# Antibody Fv variants against a Eubacteriales helix-turn-helix domain

The surface covered by this antibody Fv lay near the N-terminus of its target, a helix-turn-helix domain from Eubacteriales. It comprised a helix bearing both nonpolar and charged side chains, the short loop after it, and the start of the next helix.

Target sequence: MPNLKLKAERELKAVNQSEVAKYLGISPNTYWSKENGKTEFTISEAKKLAEYFGVSVMELFFNNLDNNKLTM

Starting design: VH: QVQLVQSGAEVKKPGASVKVSCKASGYTFTDHIMNWVRQAPRQGLEWMGMIHPEVGIARYAQKFKDRVTMTRDTSTSTVYMELSSLRSEDTAVYYCARAEKIMEGVYRLDYWGQGTLVTVSS VL: DIVMTQTPLSLSVTPGQPASISCRSSESLDDAFGIPKLYWYLHKPGQPPQLLIYLASNRYSGVPDRFSGSGSGTDFTLKISRVEAEDVGVYYCMQNLKIPYTFGGGTKVEIK

This is the structural model for those sequences.
Amino acid sequence: MPNLKLKAERELKAVNQSEVAKYLGISPNTYWSKENGKTEFTISEAKKLAEYFGVSVMELFFNNLDNNKLTM
Amino acid sequence: QVQLVQSGAEVKKPGASVKVSCKASGYTFTDHIMNWVRQAPRQGLEWMGMIHPEVGIARYAQKFKDRVTMTRDTSTSTVYMELSSLRSEDTAVYYCARAEKIMEGVYRLDYWGQGTLVTVSS
Amino acid sequence: DIVMTQTPLSLSVTPGQPASISCRSSESLDDAFGIPKLYWYLHKPGQPPQLLIYLASNRYSGVPDRFSGSGSGTDFTLKISRVEAEDVGVYYCMQNLKIPYTFGGGTKVEIK
């Protein structure tokens, strides 16, 4: 299911999915899949997203445990 | 017919807090970021911050970060802006303004509330 | 913060004559796709601000075609081809590329 917090952070920053994908070094389709909970972000990707949006990994990924999971 | 209806004028003393409301109608409340902008007498427009109404995350101008809190109530389609530790310089008309998403990453402030005058005087 | 500088501070215009307002930003307002995040508002006394131009050059719904915007990067212009009495007010440019969103200082337009 979609990561609503990640989507909100992206919308508040007014960037599209391809811009965030570029920051992570992945394709836009891969980013879309991860944001929508079809696949999981790696720990490295989660740390980069936290840095990019200026929030903690906990805020983005753990306030809704059913939306996204980190890959170990 | 998008409407943003704000609460009435307020008179406050220095050091107090004020909470201004903005009730939205005519659109899907959770789809649009809400902004707050103020104008002090004989001054220009000043952006204060915004709130994402679906999840309640807010972002503030650094100037106000320690004194402002923005919240929302999705059951009443209402956003709130609370400004604490008021000073005379906070005397202003406060506006809510809706951000319409034109496309991914592109927004415009298309509808504004009528404004709420907050007067801070001893 | 992105500083927005408007000139002139005020204009006194004979009805039917053109007006031109400049807005300069301290850094480029173009996003990663080259889209300028620049907007123009008109603020009439007793009314909320109203959107005139979005993304530098697009007229908002209901805005008369005598209003036009141009520019990119750091230099932007709003033109009114023939000023009418209803155009009186304070014009502001605004950017939403980076928080905090910032406005220009305003340009007051009056009729002579």
């Amino acid at each position: 299911m979609p990561n609503l917090k990640l989507k909100a952070e992206r919308e508040l920053k007014a960037v599209n999915q391809s811009e965030v994908a570029k920051y992570l070094g992945i394709s836009p389709n891969t980013y879309w899949s991860k944001e929508n909970g079809k696949t999981e972000f790696t720990i490295s990707e989660a740390k980069k997203l936290a840095e990019y949006f200026g929030v903690s990994v906990m805020e983005l990924f753990f306030n809704n445990l059913d939306n996204n999971k980190l890959t170990m | 017919q998008v409407q943003l209806v704000q609460s009435g004028a307020e008179v406050k003393k220095p050091g107090a807090s004020v909470k201004v409301s903005c009730k939205a109608s005519g659109y899907t409340f959770t789809d649009h970021i809400m902004n707050w902008v103020r104008q002090a007498p004989r001054q220009g427009l000043e952006w204060m911050g915004m709130i994402h109404p679906e999840v309640g995350i807010a972002r503030y101008a650094q100037k106000f970060k320690d004194r402002v809190t923005m919240t929302r109530d999705t059951s009443t389609s209402t956003v709130y802006m609370e400004l604490s530790s008021l000073r005379s310089e906070d005397t202003a008309v406060y506006y809510c303004a809706r951000a319409e998403k034109i496309m991914e990453g592109v927004y415009r402030l298309d509808y504004w509330g009528q404004g709420t005058l907050v007067t801070v005087s001893s | 913060d992105i500083v927005m500088t408007q000139t002139p501070l005020s204009l006194s215009v004979t009805p039917g004559q053109p007006a031109s307002i400049s807005c300069r930003s301290s850094e480029s307002l173009d996003d990663a796709f080259g889209i300028p995040k620049l907007y123009w508002y008109l603020h009439k006394p007793g009314q909320p601000p109203q959107l005139l131009i979005y993304l530098a050059s697009n007229r908002y719904s209901g805005v008369p075609d005598r209003f036009s915007g141009s520019g990119s990067g750091t230099d932007f212009t709003l033109k009114i081809s023939r000023v009418e009495a209803e155009d009186v007010g304070v014009y502001y440019c605004m950017q939403n590329l980076k928080i905090p969103y910032t406005f220009g200082g305003g340009t007051k337009v009056e009729i002579k």

All structures and binding effects described here were predicted computationally, and none was measured in an experiment. Binder residues are labelled VH or VL, and numbering is sequential along each chain, without an antibody numbering scheme. Each step was made on the best design so far and compared with it.

## Step 1: VH Ile33→Arg

VH Ile33, in CDR-H1, rested against target Glu11 and Leu12. Its mutation to arginine was predicted to destabilize the complex severely and was dropped. No reliable binding pose emerged, but a long, charged side chain probably fitted poorly beside the leucine, even with a glutamate nearby.

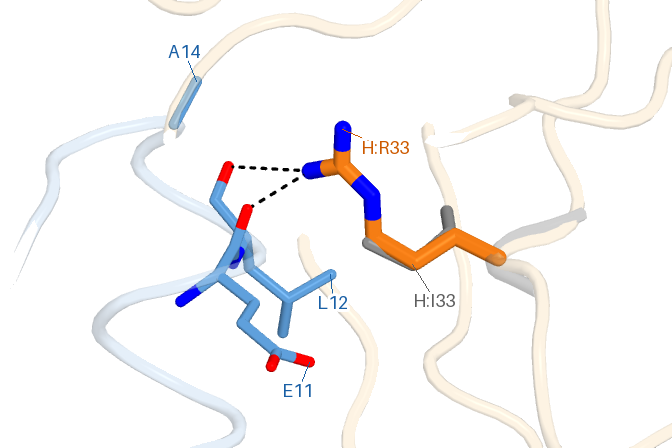
VH Ile33→Arg, with the old side chain in gray, the new one in orange, and target Glu11, Leu12 and Ala14 in blue. Throughout, dashed lines are the polar contacts of just the one model drawn; the description keeps to bonds found in a majority of the models.

## Step 2: VH Tyr107→Asn

In CDR-H3, VH Tyr107 lay against Ala14 of the target loop. Asparagine here was predicted to destabilize the complex, so tyrosine stayed. The variant could not be placed with confidence; a small amide presumably lacked the broad packing surface of the ring.

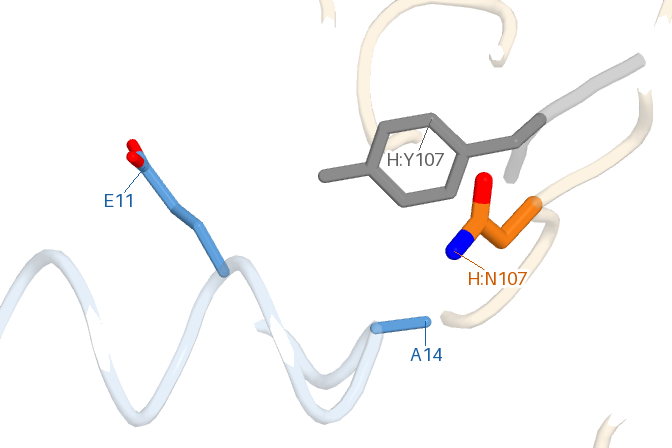
VH Tyr107→Asn beside target Glu11 and Ala14.

## Step 3: VL Asp30→Pro

VL Asp30, in CDR-L1, had no consistent contact with the target. Proline left the predicted stability about the same and was not adopted. It made no lasting contact either, and although VH Glu54 now met target Leu4, that brought no evident benefit.

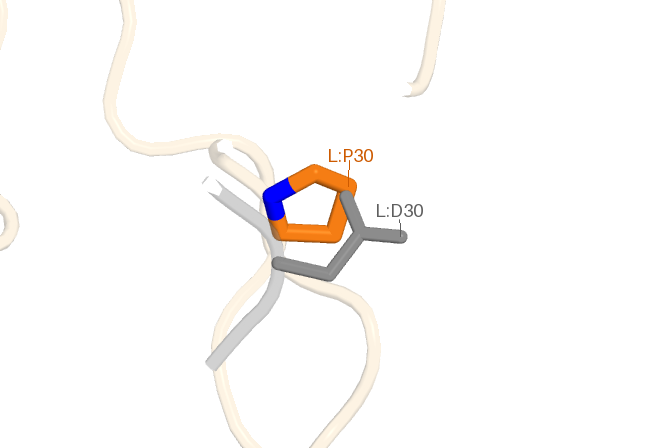
VL Asp30→Pro, with no target residue near enough to be drawn.

## Step 4: VL Phe33→Tyr

This mutation added a hydroxyl to VL Phe33, a CDR-L1 residue that leaned on target Asn16 and Glu19. The complex was predicted to be about as stable as before, and phenylalanine remained. Tyrosine kept both contacts and formed hydrogen bonds to target Asn16 and Ser18. Those bonds may only have repaid the cost of taking polar groups out of water.

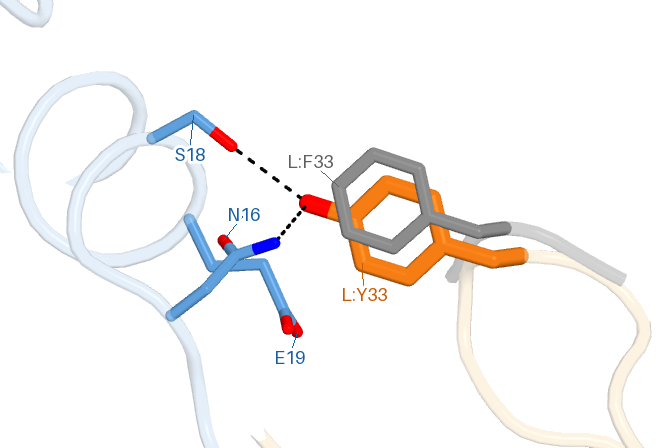
VL Phe33→Tyr with target Asn16, Ser18 and Glu19.

## Step 5: VH Ile57→Val / VL Tyr60→Phe

VH Ile57, in CDR-H2, touched target Leu12, while VL Tyr60, in CDR-L2, had no regular partner on the target. Together the mutations were predicted to destabilize the complex, and neither was kept. The resulting pose was uncertain. Reduced packing against the leucine was a plausible cause, but the two mutations were not tested separately.

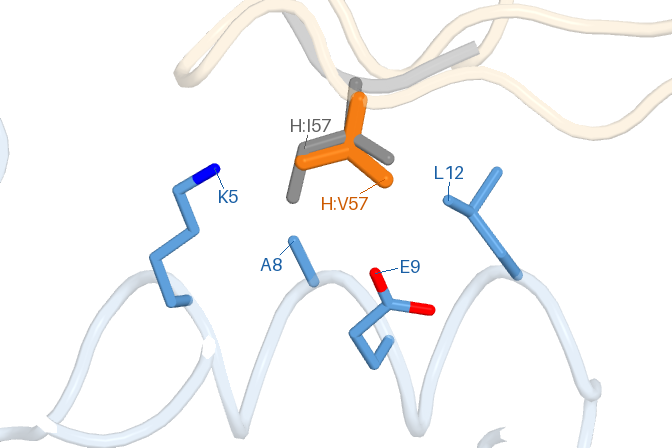
VH Ile57→Val near target Lys5, Ala8, Glu9 and Leu12.

## Step 6: VH His52→Thr

VH His52, in CDR-H2, sat against target Ala8 and Leu12 and hydrogen-bonded to target Glu11. Threonine was predicted to destabilize the complex and was set aside. There was no dependable pose to inspect, though the shorter side chain probably could not supply both the packing and the hydrogen bond.

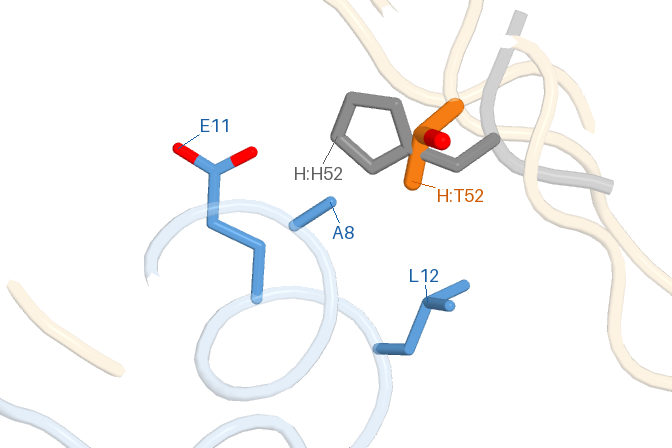
VH His52→Thr with target Ala8, Glu11 and Leu12.

## Step 7: VL Ile99→Ser

VL Ile99, in CDR-L3, did not consistently reach the target. Predicted stability was essentially unchanged with serine, so isoleucine was retained. Serine also stayed out of steady contact, which probably explained why a smaller, polar residue was tolerated.

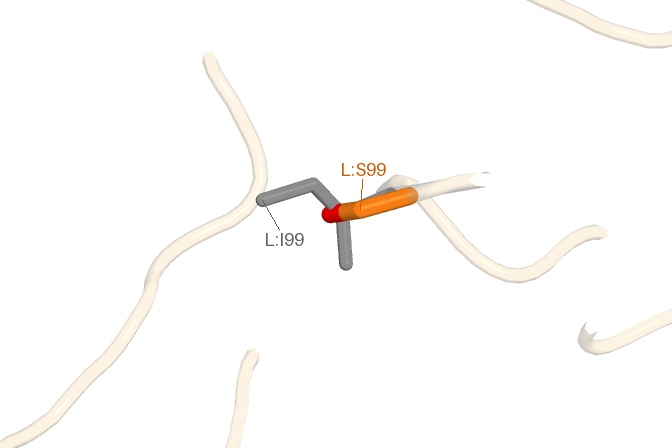
VL Ile99→Ser, with no target residue within drawing distance.

## Step 8: VH Glu104→Asp

VH Glu104, in CDR-H3, formed a salt bridge with target Arg10 and touched target Asn16. Shortening it to aspartate was predicted to stabilize the complex, and this variant became the best design so far. Aspartate preserved both interactions and added a hydrogen bond to the backbone of target Gln17. With one methylene fewer, the carboxylate seemed better placed to engage the arginine and the backbone at once.

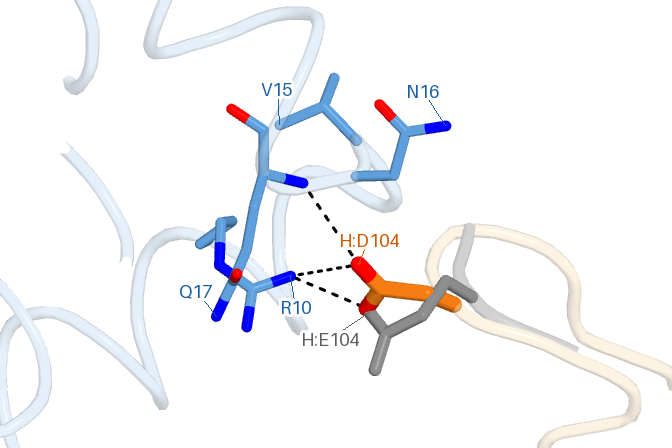
VH Glu104→Asp among target Arg10, Val15, Asn16 and Gln17.

## Step 9: VL Lys37→Ser

VL Lys37, in CDR-L1, only grazed target Ala14. The change to serine was predicted to destabilize the complex and was discarded. Serine had no persistent contact with the target. Losing so faint a contact hardly explained the result, which suggested that the length or positive charge of lysine mattered.

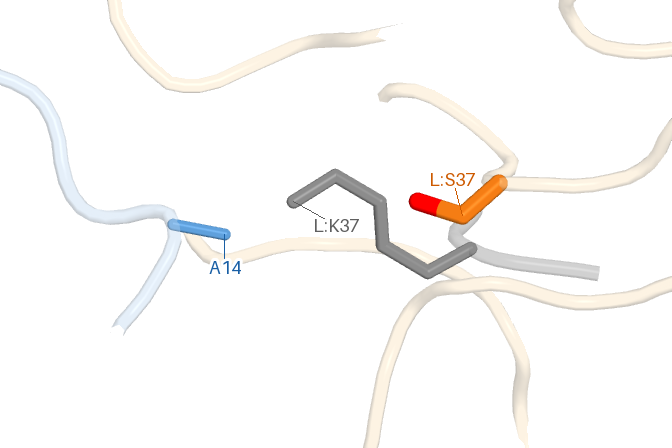
VL Lys37→Ser near target Ala14.

## Step 10: VH Val55→Ala / VL Lys37→Arg

VH Val55, in CDR-H2, contacted target Leu4 and Ala8 at this stage, and VL Lys37 still brushed target Ala14. The pair was predicted to stabilize the complex, and both mutations were carried forward. VH Ala55 kept only the contact with target Leu4, which VH Glu54 now also touched, while VL Arg37 made the same light contact as lysine. These small shifts gave no clear explanation, and neither mutation could be credited alone.

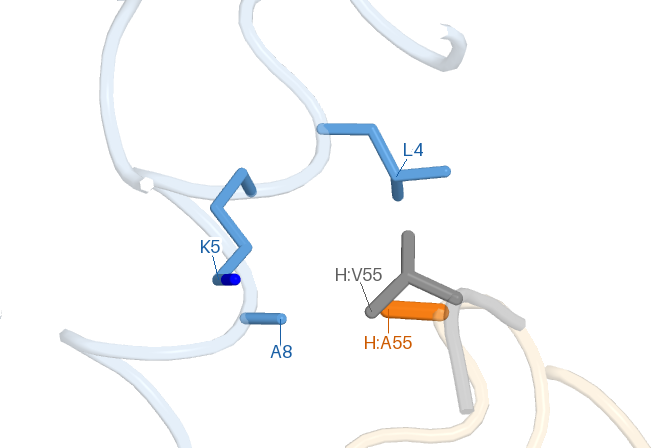
VH Val55→Ala beside target Leu4, Lys5 and Ala8.

## Step 11: VH His52→Arg / VH Ile57→Gln

VH His52 lay on target Ala8 and Leu12 and hydrogen-bonded to target Glu11, while VH Ile57 met target Lys5 and Leu12. Replacing both was predicted to destabilize the complex greatly, and the variant was rejected. No trustworthy pose was obtained. A bulky cation and a polar amide probably suited the nonpolar patch around the leucine poorly, though their separate effects were unknown.

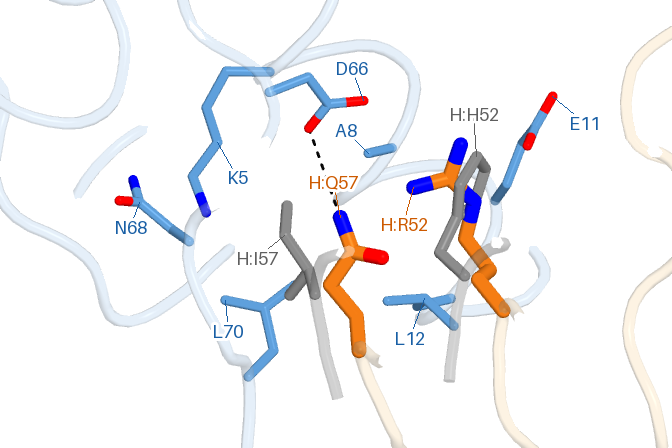
VH His52→Arg / VH Ile57→Gln with target Lys5, Ala8, Glu11 and Leu12 among the residues drawn.

## Step 12: VL Arg37→Leu

VL Arg37 made only glancing contact with target Ala14. Leucine was predicted to destabilize the complex strongly, so arginine stayed. Leucine did not engage the target steadily, and VH Lys101 now lay close to the like-charged target Arg10. That repulsion may have contributed. Together with the serine result, this pointed to a preference for a long, basic side chain here.

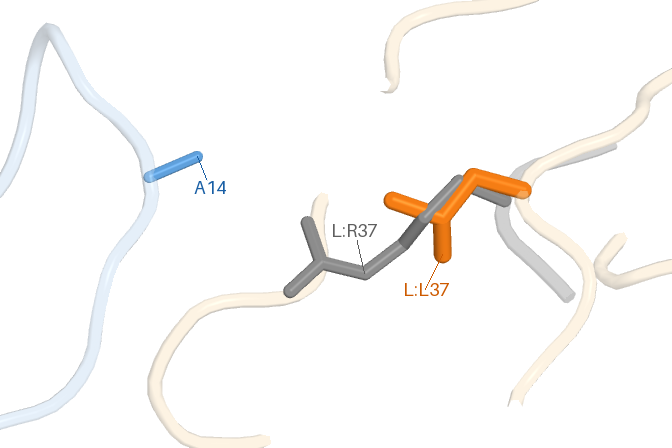
VL Arg37→Leu near target Ala14.

## Step 13: VH Ile33→Asn

Asparagine replaced VH Ile33, which still sat against target Glu11 and Leu12. The mutation was predicted to destabilize the complex and was not kept. The amide only skimmed those two residues. As with arginine, the loss of a close nonpolar fit was the likely cause.

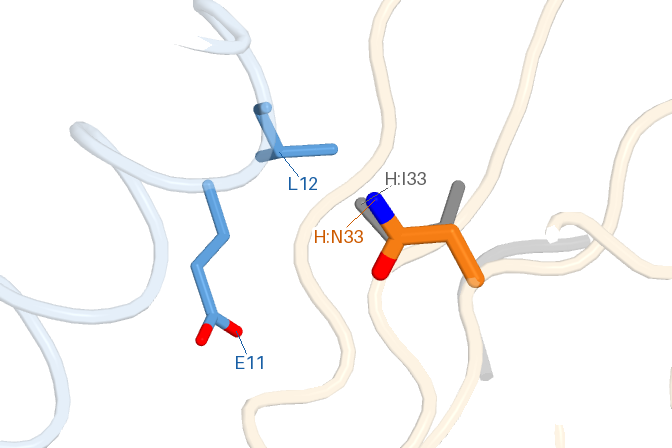
VH Ile33→Asn with target Glu11 and Leu12.

## Step 14: VH Tyr107→Met / VL Arg37→Tyr

VH Tyr107 by now covered target Glu11 and Ala14, and VL Arg37 just reached that same alanine. The double mutation was predicted to destabilize the complex by a wide margin and was dropped. Its pose could not be established. Each position had already proved sensitive alone, so losing the VH ring, the VL charge or both could have been responsible.

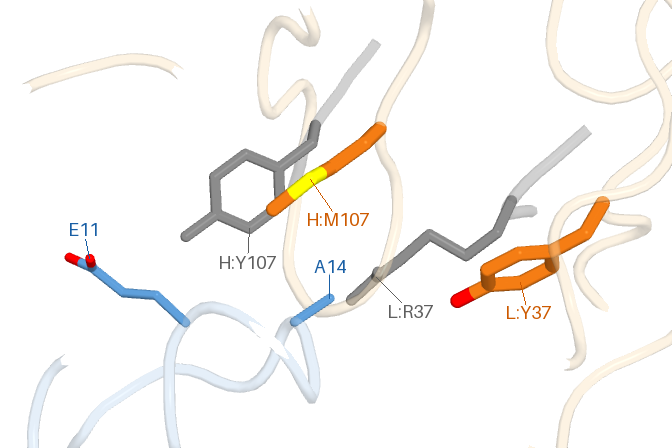
VH Tyr107→Met / VL Arg37→Tyr around target Glu11 and Ala14.

## Step 15: VH Ile57→Met / VH Lys101→Tyr

VH Ile57 contacted target Lys5 and Leu12, and VH Lys101, in CDR-H3, formed a salt bridge with target Glu11. This combination was predicted to destabilize the complex, leaving the best design so far unchanged.

Methionine extended the packing to target Ala8 and Glu9, but tyrosine found no steady partner. Elsewhere, VH Glu54 gained a salt bridge to target Lys7, VL Phe33 touched target Ser18, and VL Asp31 approached the like-charged target Glu19. The lost salt bridge and new repulsion may have outweighed the gains, although neither mutation was isolated.

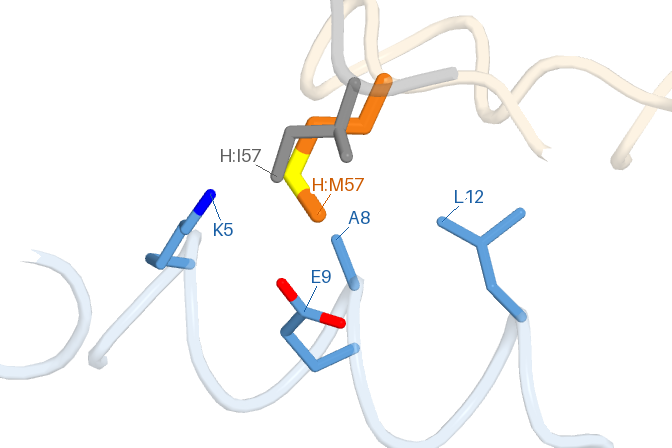
VH Ile57→Met with target Lys5, Ala8, Glu9 and Leu12.

## Step 16: VL Phe33→Asp

In the best design so far, VL Phe33 rested on target Asn16 alone. Aspartate was predicted to stabilize the complex and was adopted. It exchanged the ring contact for a hydrogen bond to the same asparagine. Tyrosine had also bonded to that residue without benefit, so the bond alone seemed insufficient. A small, negative side chain may have suited the nearby start of the target helix, since helix N-termini often favor such groups.

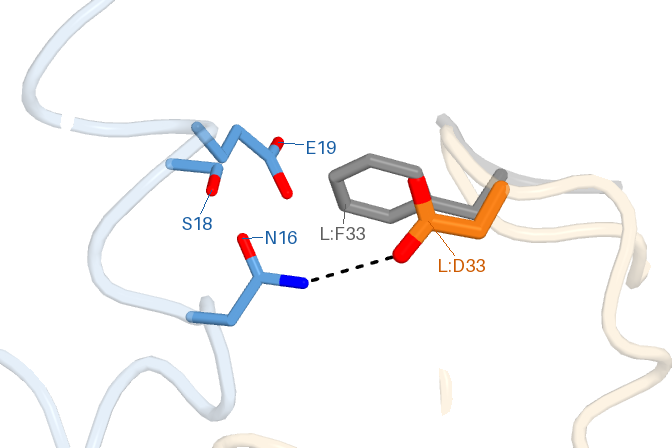
VL Phe33→Asp with target Asn16, Ser18 and Glu19.

## Final design: VH Val55→Ala / VH Glu104→Asp / VL Phe33→Asp / VL Lys37→Arg

The best design overall was: VH: QVQLVQSGAEVKKPGASVKVSCKASGYTFTDHIMNWVRQAPRQGLEWMGMIHPEAGIARYAQKFKDRVTMTRDTSTSTVYMELSSLRSEDTAVYYCARAEKIMDGVYRLDYWGQGTLVTVSS VL: DIVMTQTPLSLSVTPGQPASISCRSSESLDDADGIPRLYWYLHKPGQPPQLLIYLASNRYSGVPDRFSGSGSGTDFTLKISRVEAEDVGVYYCMQNLKIPYTFGGGTKVEIK

Together, its four mutations were predicted to stabilize the complex greatly relative to the start. The interface was modelled with confidence, and in it VL Arg37 formed a hydrogen bond to the backbone of target Ala14.

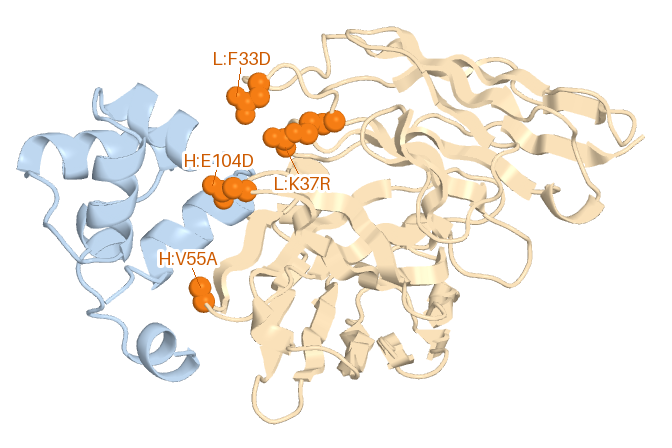
The whole final complex, with the target in pale blue, the binder in pale orange, and side chains that differ from the start as orange spheres.

## What the predictions favored

The predictions favored a largely nonpolar cluster around target Leu12, built from VH Ile33, Met50, His52 and Ile57, with the histidine also bonding to target Glu11. Beside it, the aromatic VH Tyr107 covered target Glu11 and Ala14, and a small VH Ala55 sufficed at target Leu4.

Complementary charges surrounded this cluster: VH Arg59 paired with target Glu9, VH Lys101 with target Glu11, and VH Asp104 with target Arg10. Near target Asn16, short acidic side chains were favored at VH 104 and VL 33, while VL 37 did best with a long, basic one near target Ala14.

The predictions argued against polar or charged replacements for VH Ile33, against shrinking VH His52 or Tyr107, and against uncharged residues at VL 37, however slight its contact looked. Changes at VL 30 and VL 99, away from steady contact, made little difference, and extra contacts alone did not guarantee a more stable predicted complex.